Student: The target is a bacterial RNA-directed RNA polymerase.

Target sequence: MTDNSRQKVLSVLDRAKRIVYGQDEMLDSIIAALVCEGHLLIEGMPGLGKTLSVSTMSKLCDLTFKRVQFTPDLLPSDLVGTMVYSQQKEEFSTKFGPIFTQLLLADEINRSPAKVQSALLEAMAEKQVTIGDSTHKLSSPFVVLATQNPIEQEGTYPLPEAQLDRFMMKVQVNYPDFEAEKSILDMEKIKDEMASILSTDDILSIRDEVEKVYVDDKMKDLIVKIVRATRPGDQHFSPDFKGLVQAGASPRAAIWLHKLGRFNAFMAQRDYVSPDDIMKVVASVLGHRIILTYEATIDGQNARDIAVKIAQKMI

Starting minibinder sequence: DIEKILRALRGARTLSNLEELARFFRSRGVKDEELRELANEVLEEFREKGDDEGTESMERFIKQYL

The predicted pose of the binder on its target:
């Protein structure tokens, strides 16, 4: 295993956590997304340091960063770009949109109409966009961090479950605890000239090492059983969850559990995936992929907690 | 490498992780006797530290799987 690149990741996370208090899961997840080539759905209260977290990580990882606030008036061309007439050249030329960045913070994507949401999701899937007659490749690495407005009464455009399935993980951002909030009072402003610790080459090297992590057939069975156990009517679905789950997770969940399990093993200096590597990410991978029944929802059940309980029975 | 195995045993924490550890190291040629000896060493470390969960998992692993 490449211990130098792993140590650089640990250094990035250690440094970032001393700058951005109370956001450890979000910071950890950004690295996971860069390595596993996934995108993140961020859920939590506004103003909880999301921009600071992404900006800090962009500087420490030597990545470009742009933030887009999604609004009802946003157009697909505001995101991806458009052709504009250049009087100097007497011809149309390309004006590239903010999606041409390595880290994109897409704030409150459910405040924009489906056309804009679809433009983002298509760019995530294709890693390219068409502007005019030309197709343009997006940056590499390319990671979208999307947030949603939690208040549905404010004119939101909820994403269909099939579109939420495009995100690798849903990360929960909570209010900081008392000590973290106290530390925010002493927080210093990020300097634009902060030295990077991790390079794109380091990220690519780690991807190669993660691909080499061994996953035996028993672990593949476990991953598949966990995902199948979320689906009502499957032989692995326990009667203990009867009436709690309306729809279970898609096969995409198994793909992400497999990748994230190898990433977790790599970070733990192991050449093989163990059950604990999977269990660490079950809540975030399955939490937006399991649909609870109405009855379970009004009883105060939550999809992340149920996902963990389902997975625990499969061990 | 002995130190790698010891680190893995210390970090596994649960019977299910220990079972996967055993499958992996067996596939790399580690004999059950070697693994048992190292597992007993880690068991004594857990006992000395008062690590009840680690002790229970390791005892079950040695008895039931090795």
């Amino acid at each position: 295993m490449t211990d130098n690149s792993r140590q650089k990741v640990l250094s990035v996370l250690d440094r970032a956590k001393r700058i951005v208090y109370g956001q450890d899961e979000m910071l950890d997840s950004i690295i996971a997304a860069l390595v596993c080539e996934g995108h993140l759905l961020i859920e939590g209260m506004p103003g909880l340091g999301k921009t600071l977290s992404v900006s800090t990580m962009s500087k420490l990882c030597d990545l470009t960063f742009k933030r887009v606030q999604f609004t009802p008036d946003l157009l697909p061309s505001d995101l991806v770009g458009t052709m504009v007439y250049s009087q100097q050249k007497e011809e149309f030329s390309t004006k590239f949109g903010p999606i041409f960045t390595q880290l994109l913070l897409a704030d409150e994507i459910n405040r924009s109409p489906a056309k804009v949401q679809s433009a983002l999701l298509e760019a995530m899937a294709e890693k390219q966009v068409t502007i005019g007659d030309s197709t343009h490749k997006l940056s590499s690495p390319f990671v979208v961090l999307a947030t949603q407005n939690p208040i549905e009464q404010e004119g939101t455009y909820p994403l269909p479950e099939a579109q939420l399935d495009r995100f690798m993980m849903k990360v929960q951002v909570n209010y900081p605890d008392f000590e973290a909030e106290k530390s925010i009072l002493d927080m210093e402003k990020i300097k634009d000239e902060m030295a990077s610790i991790l390079s794109t080459d380091d990220i690519l090297s780690i991807r190669d090492e993660v691909e080499k992590v061994y996953v035996d057939d028993k672990m593949k069975d476990l991953i598949v059983k966990i995902v199948r156990a979320t689906r009502p009517g499957d032989q692995h679905f326990s009667p203990d969850f009867k009436g709690l789950v309306q729809a279970g997770a898609s096969p995409r969940a198994a793909i992400w559990l497999h990748k994230l399990g190898r990433f977790n093993a790599f970070m733990a200096q192991r050449d093989y995936v163990s059950p604990d590597d999977i269990m660490k990410v079950v809540a975030s991978v399955l939490g937006h992929r399991i649909i609870l029944t109405y009855e379970a929802t009004i009883d105060g059940q939550n999809a992340r907690d149920i996902a963990v309980k389902i997975a625990q029975k499969m061990i | 490498d002995i130190e790698k195995i010891l680190r893995a045993l210390r970090g596994a924490r649960t019977l299910s992780n220990l079972e996967e550890l055993a499958r992996f190291f067996r596939s790399r040629g580690v004999k059950d006797e070697e693994l048992r000896e190292l597992a007993n060493e880690v068991l004594e470390e857990f006992r000395e530290k008062g690590d009840d969960e680690g002790t229970e998992s390791m005892e079950r692993f040695i008895k039931q799987y090795l």

Tutor: All structures and binding effects here are computed rather than measured, so they may be mistaken.

Student: Would A8N/R28K strengthen how the binder grips the target?

Tutor: Yes, it is predicted to strengthen binding. The starting design has no reliable placement, whereas this mutant rests N8, in its first helix, against target R270. K28, in its second helix, makes no lasting contact. The replacements come together, so neither earns sole credit. Both enter the parent sequence, the best design so far.

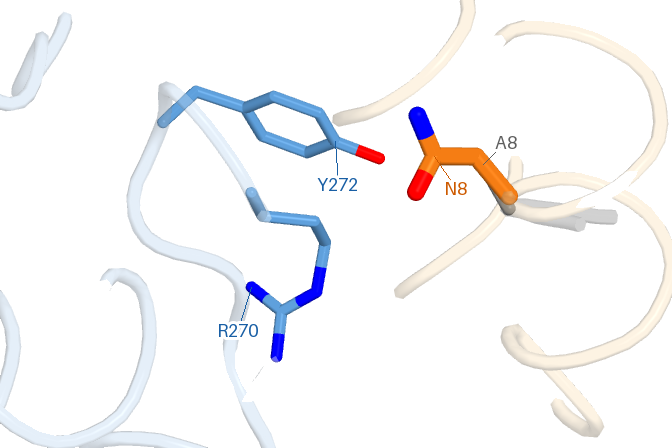
A8N beside target R270 and Y272, with the old side chain gray, the new one orange and target residues blue. Dashes in these pictures mark polar contacts in a single prediction; the text counts only contacts that most of the models share.

Student: Is complex formation favoured or disfavoured by L21D?

Tutor: Neither; predicted formation is about the same. L21, in the second helix, only grazes target Y272. Aspartate lies against that tyrosine and hydrogen-bonds to it, while binder N8 gains a hydrogen bond to Y272 and binder R7 to the target's Q269 backbone. The cost of taking aspartate out of water may offset these gains. The parent sequence stays.

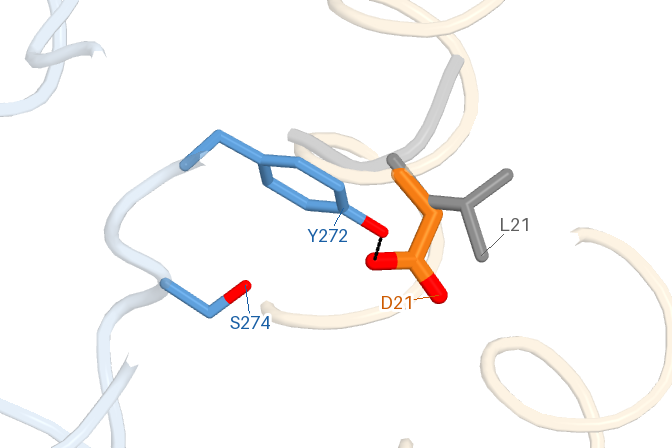
L21D with target Y272 and S274.

Student: Would N17S tighten or loosen the grip?

Tutor: Loosen it greatly, the predictions say. N17, in the second helix, sits against target D276 and hydrogen-bonds to both its side chain and its backbone. With serine, no dependable binding arrangement emerges. Its short hydroxyl side chain probably cannot replace an amide that donates and accepts bonds at a longer reach.

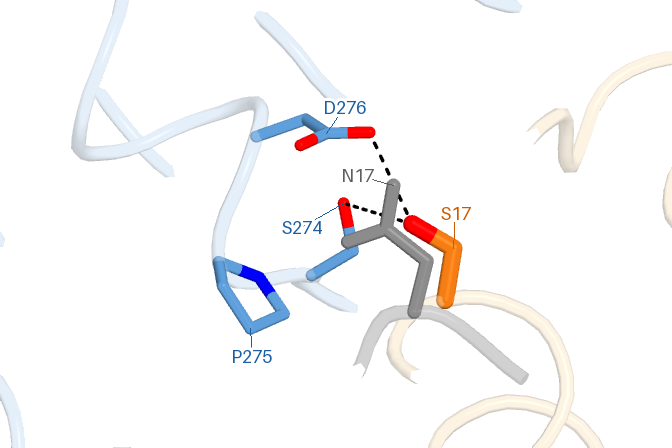
N17S with target S274, P275 and D276.

Student: Would N8I/S16F be considered an affinity-maturing change?

Tutor: No, it severely erodes predicted affinity, and the binder's placement becomes uncertain. Isoleucine removes the polar amide beside target R270. Phenylalanine puts a large ring in the second helix, where S16 just brushes target P275 and I315. Lost polarity, crowding or both could be responsible.

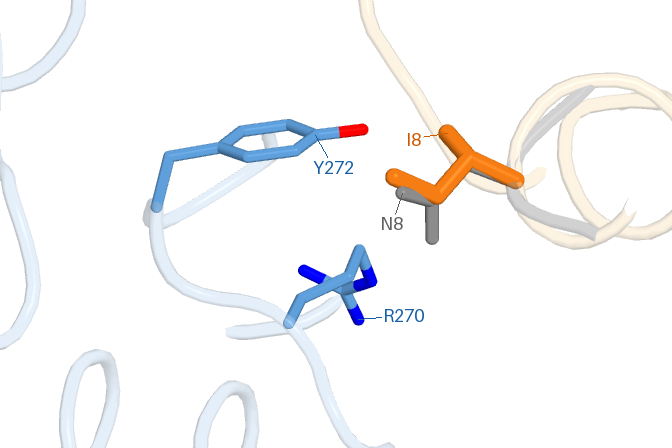
N8I, laid onto the parent's pose, with target R270 and Y272.

Student: Is the L21Y mutant going to bind the target worse?

Tutor: Yes, far worse in the model. Leucine's light touch on target Y272 gives way to a complex with no trustworthy geometry. Since aspartate is tolerated here, the trouble is more plausibly the ring's bulk than its polar hydroxyl.

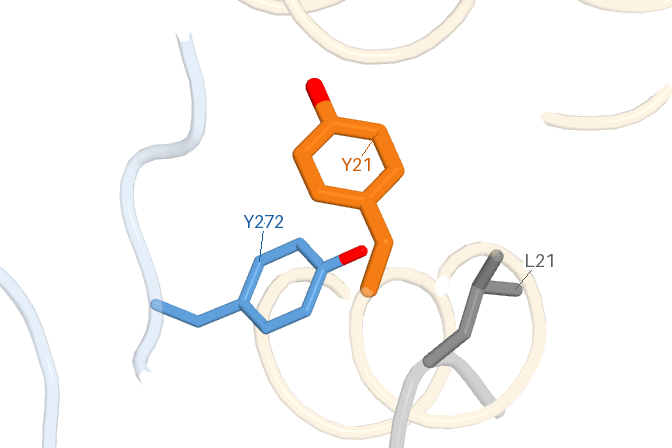
L21Y with target Y272.

Student: Would S16D/E20N bind less well than the parent sequence?

Tutor: Yes, it is expected to bind much less well. Binder E20, in the second helix, lies against target M219 and Y272, though close to the like charge of D216. Asparagine removes that repulsion but shortens the side chain, while S16D adds a charge near the target's nonpolar P275 and I315. The mutant finds no convincing placement, and either replacement could be the cause.

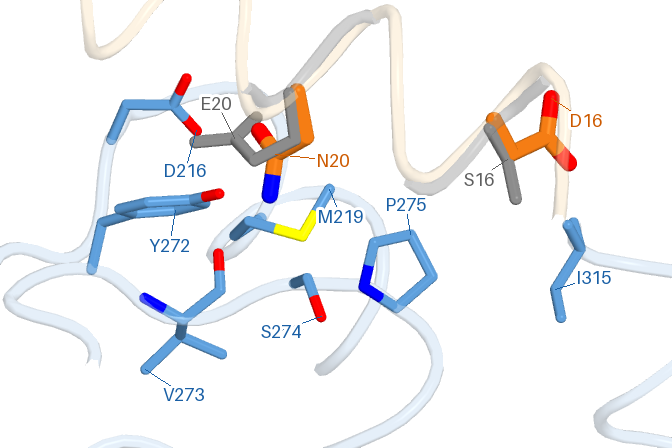
S16D/E20N, laid onto the parent's pose, with target D216, M219, Y272, P275 and I315.

Student: Would S27H strengthen the binder's grip?

Tutor: Yes, it strengthens computed binding. S27, further along the second helix, has no stable partner, but histidine reaches target Y214, and its ring probably extends the contact surface. Binder S16 and E20 also settle against target P275. S27H joins the parent sequence.

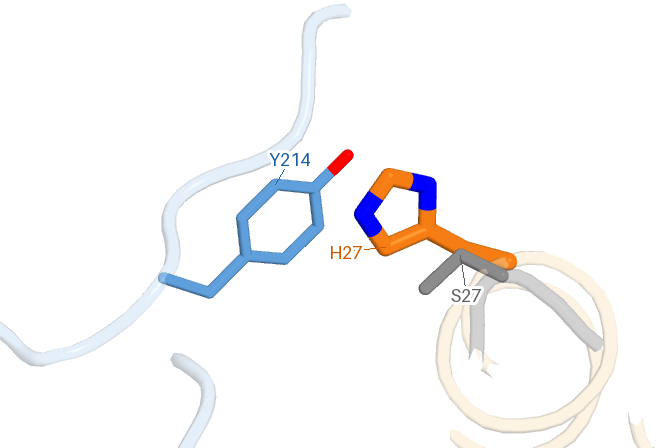
S27H with target Y214.

Student: Does N17E favour or disfavour complex formation?

Tutor: It strongly disfavours predicted formation. The arrangement in which N17 hydrogen-bonds to target D276 is lost, with no clear alternative. Glutamate is longer, lacks the amide's donor group and would bring a negative charge toward an aspartate. Together with serine's result, this suggests that the site needs both asparagine's length and its chemistry.

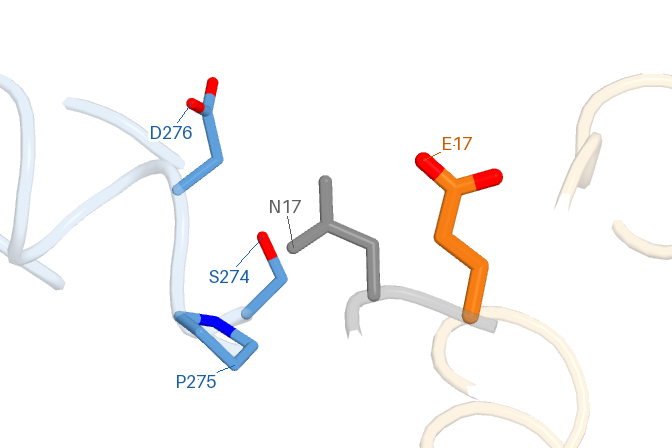
N17E with target S274, P275 and D276.

Student: Would F24Y tighten or loosen the hold on the target?

Tutor: Tighten it, according to the model. Both rings, projecting from the second helix, lie against target Y214, D271 and Y272. The hydroxyl may suit these partly polar surroundings, but no new hydrogen bond appears, so the contacts leave the gain unexplained. F24Y is carried forward.

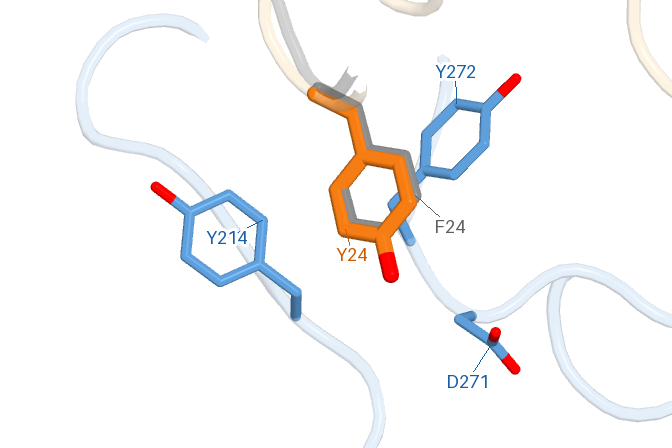
F24Y with target Y214, D271 and Y272.

Student: Would L21V count as affinity maturation?

Tutor: No, predicted affinity stays about flat. In the current parent, L21 rests on target Y272, which the shorter valine hardly reaches. Binder E20 also loses touch with target P275, but binder N8 gains contact and a hydrogen bond with Y272, perhaps compensating. Leucine stays.

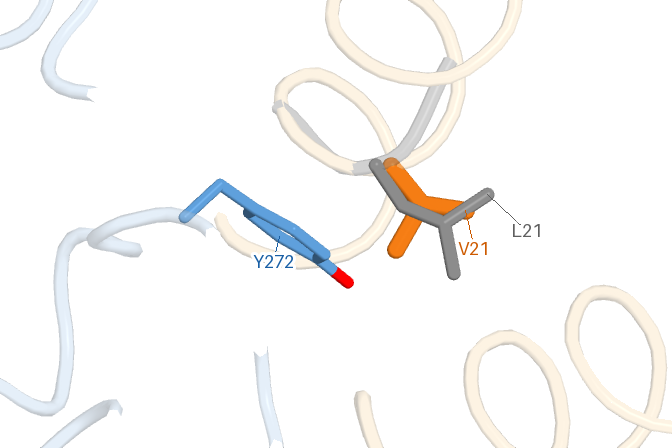
L21V with target Y272.

Student: Is R23E going to make binding worse?

Tutor: Yes, modelled binding is far worse. R23, in the second helix, forms a salt bridge with target D216 and lies along target K218. Glutamate merely skims D216. The reversal probably turns attraction into repulsion, and the nearby lysine supplies no substitute salt bridge.

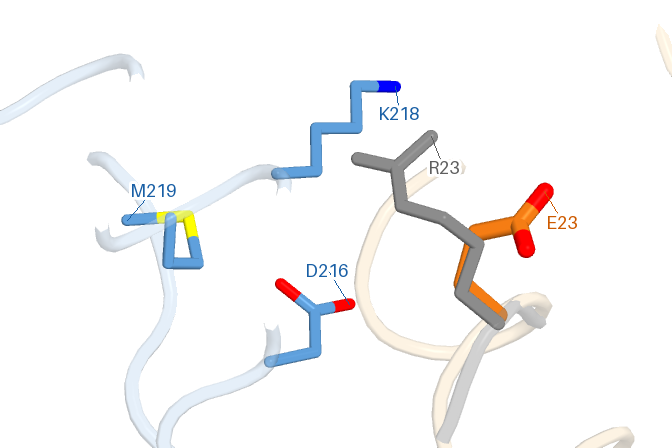
R23E with target D216, K218 and M219.

Student: Would the E20W mutant bind less well than the parent sequence?

Tutor: Yes, less well by prediction. Tryptophan removes the charge conflict with target D216 and spreads over D216, K218, M219, Y272 and P275. However, binder N17 loses its hold on target D276, bonding instead to target Y272 and S274. The bulky double ring may shift the helix enough to trade away valuable hydrogen bonds.

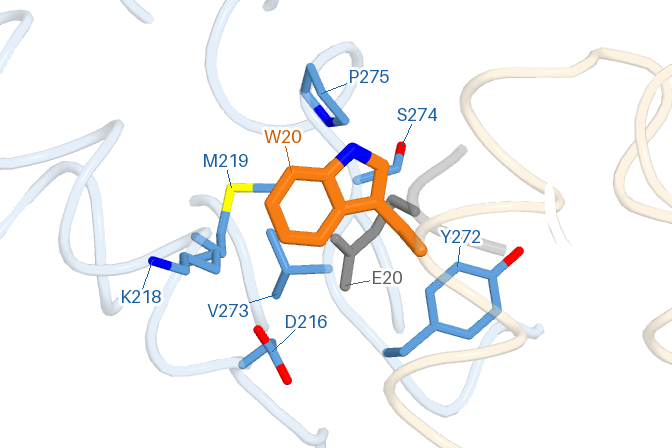
E20W with target D216, K218, M219, Y272, S274 and P275.

Student: Would E20F strengthen the grip?

Tutor: Yes, it greatly strengthens predicted binding. Phenylalanine also removes the charge conflict and nestles against target D216, K218, M219 and P275, giving up glutamate's contacts with Y272 and S274. This time binder N17 keeps its bonds to target D276. Binder E19 gains a salt bridge with target K218, and binder R23 fits more closely against D216. A single ring seems to supply nonpolar contact without tryptophan's disruption. E20F enters the parent sequence.

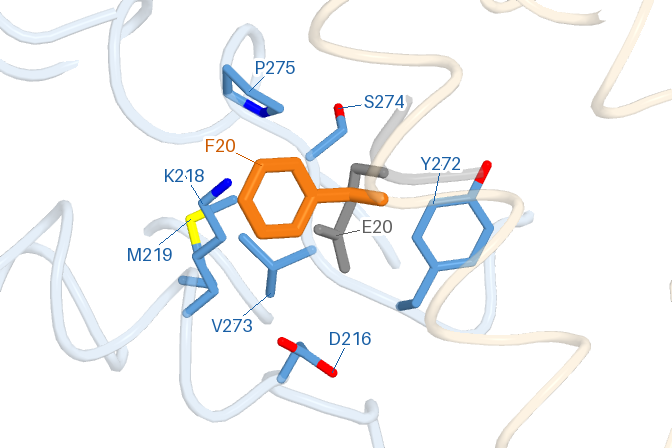
E20F with target D216, K218, M219, Y272, S274 and P275.

Student: Is complex formation favoured or disfavoured by F20S/H27S?

Tutor: Disfavoured, in the predictions. Binder S20 touches target Y272 and S274 instead of the patch around M219, and binder S27 scarcely reaches target Y214. The salt bridge from binder E19 to target K218 disappears, although binder N8 regains contact with target R270. Losing either ring could hurt, and this mutant cannot separate their shares. The parent sequence stands.

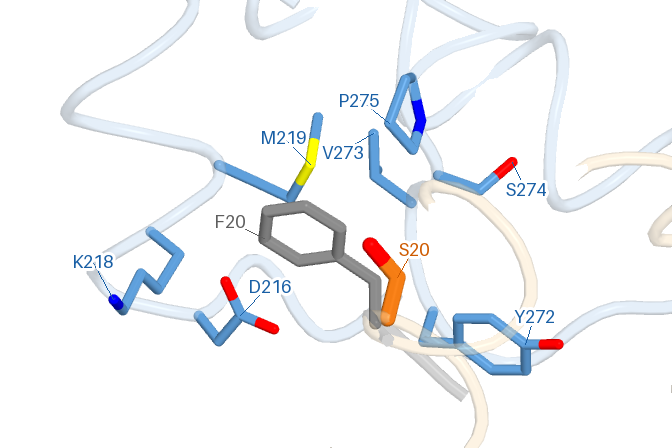
F20S with target D216, K218, M219, Y272, S274 and P275.

Student: Which design comes out best overall?

Tutor: The one carrying A8N/E20F/F24Y/S27H/R28K, which is predicted to bind far better than the start, with a confidently modelled interface.

Final sequence: DIEKILRNLRGARTLSNLEFLARYFRHKGVKDEELRELANEVLEEFREKGDDEGTESMERFIKQYL

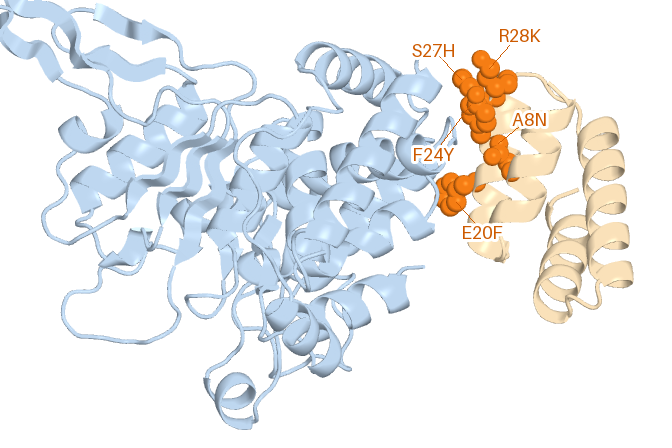
The whole final complex, with the target pale blue, the binder pale orange and side chains that differ from the start as orange spheres.

Student: What does this target want from a binder?

Tutor: The predictions favour an interface carried by the binder's second helix. Asparagine at 17 hydrogen-bonds to target D276, and phenylalanine at 20 covers target M219 and P275. Arginine at 23 pairs with target D216, and glutamate at 19 with target K218. Tyrosine at 24 meets target Y214, D271 and Y272, with histidine at 27 also against Y214. From the first helix, K4 forms a salt bridge with target D271 and R7 bonds to the target's Q269 backbone, though neither they nor E19 are tested by replacement.

Binder position 21 accepts leucine, valine or aspartate, but tyrosine appears too large. The predictions also argue against serine or glutamate at 17, a negative charge at 23, and the pairs N8I/S16F, S16D/E20N and F20S/H27S. At 20, they favour a nonpolar ring smaller than tryptophan's, one that adds contact while leaving N17's hydrogen bonds in place.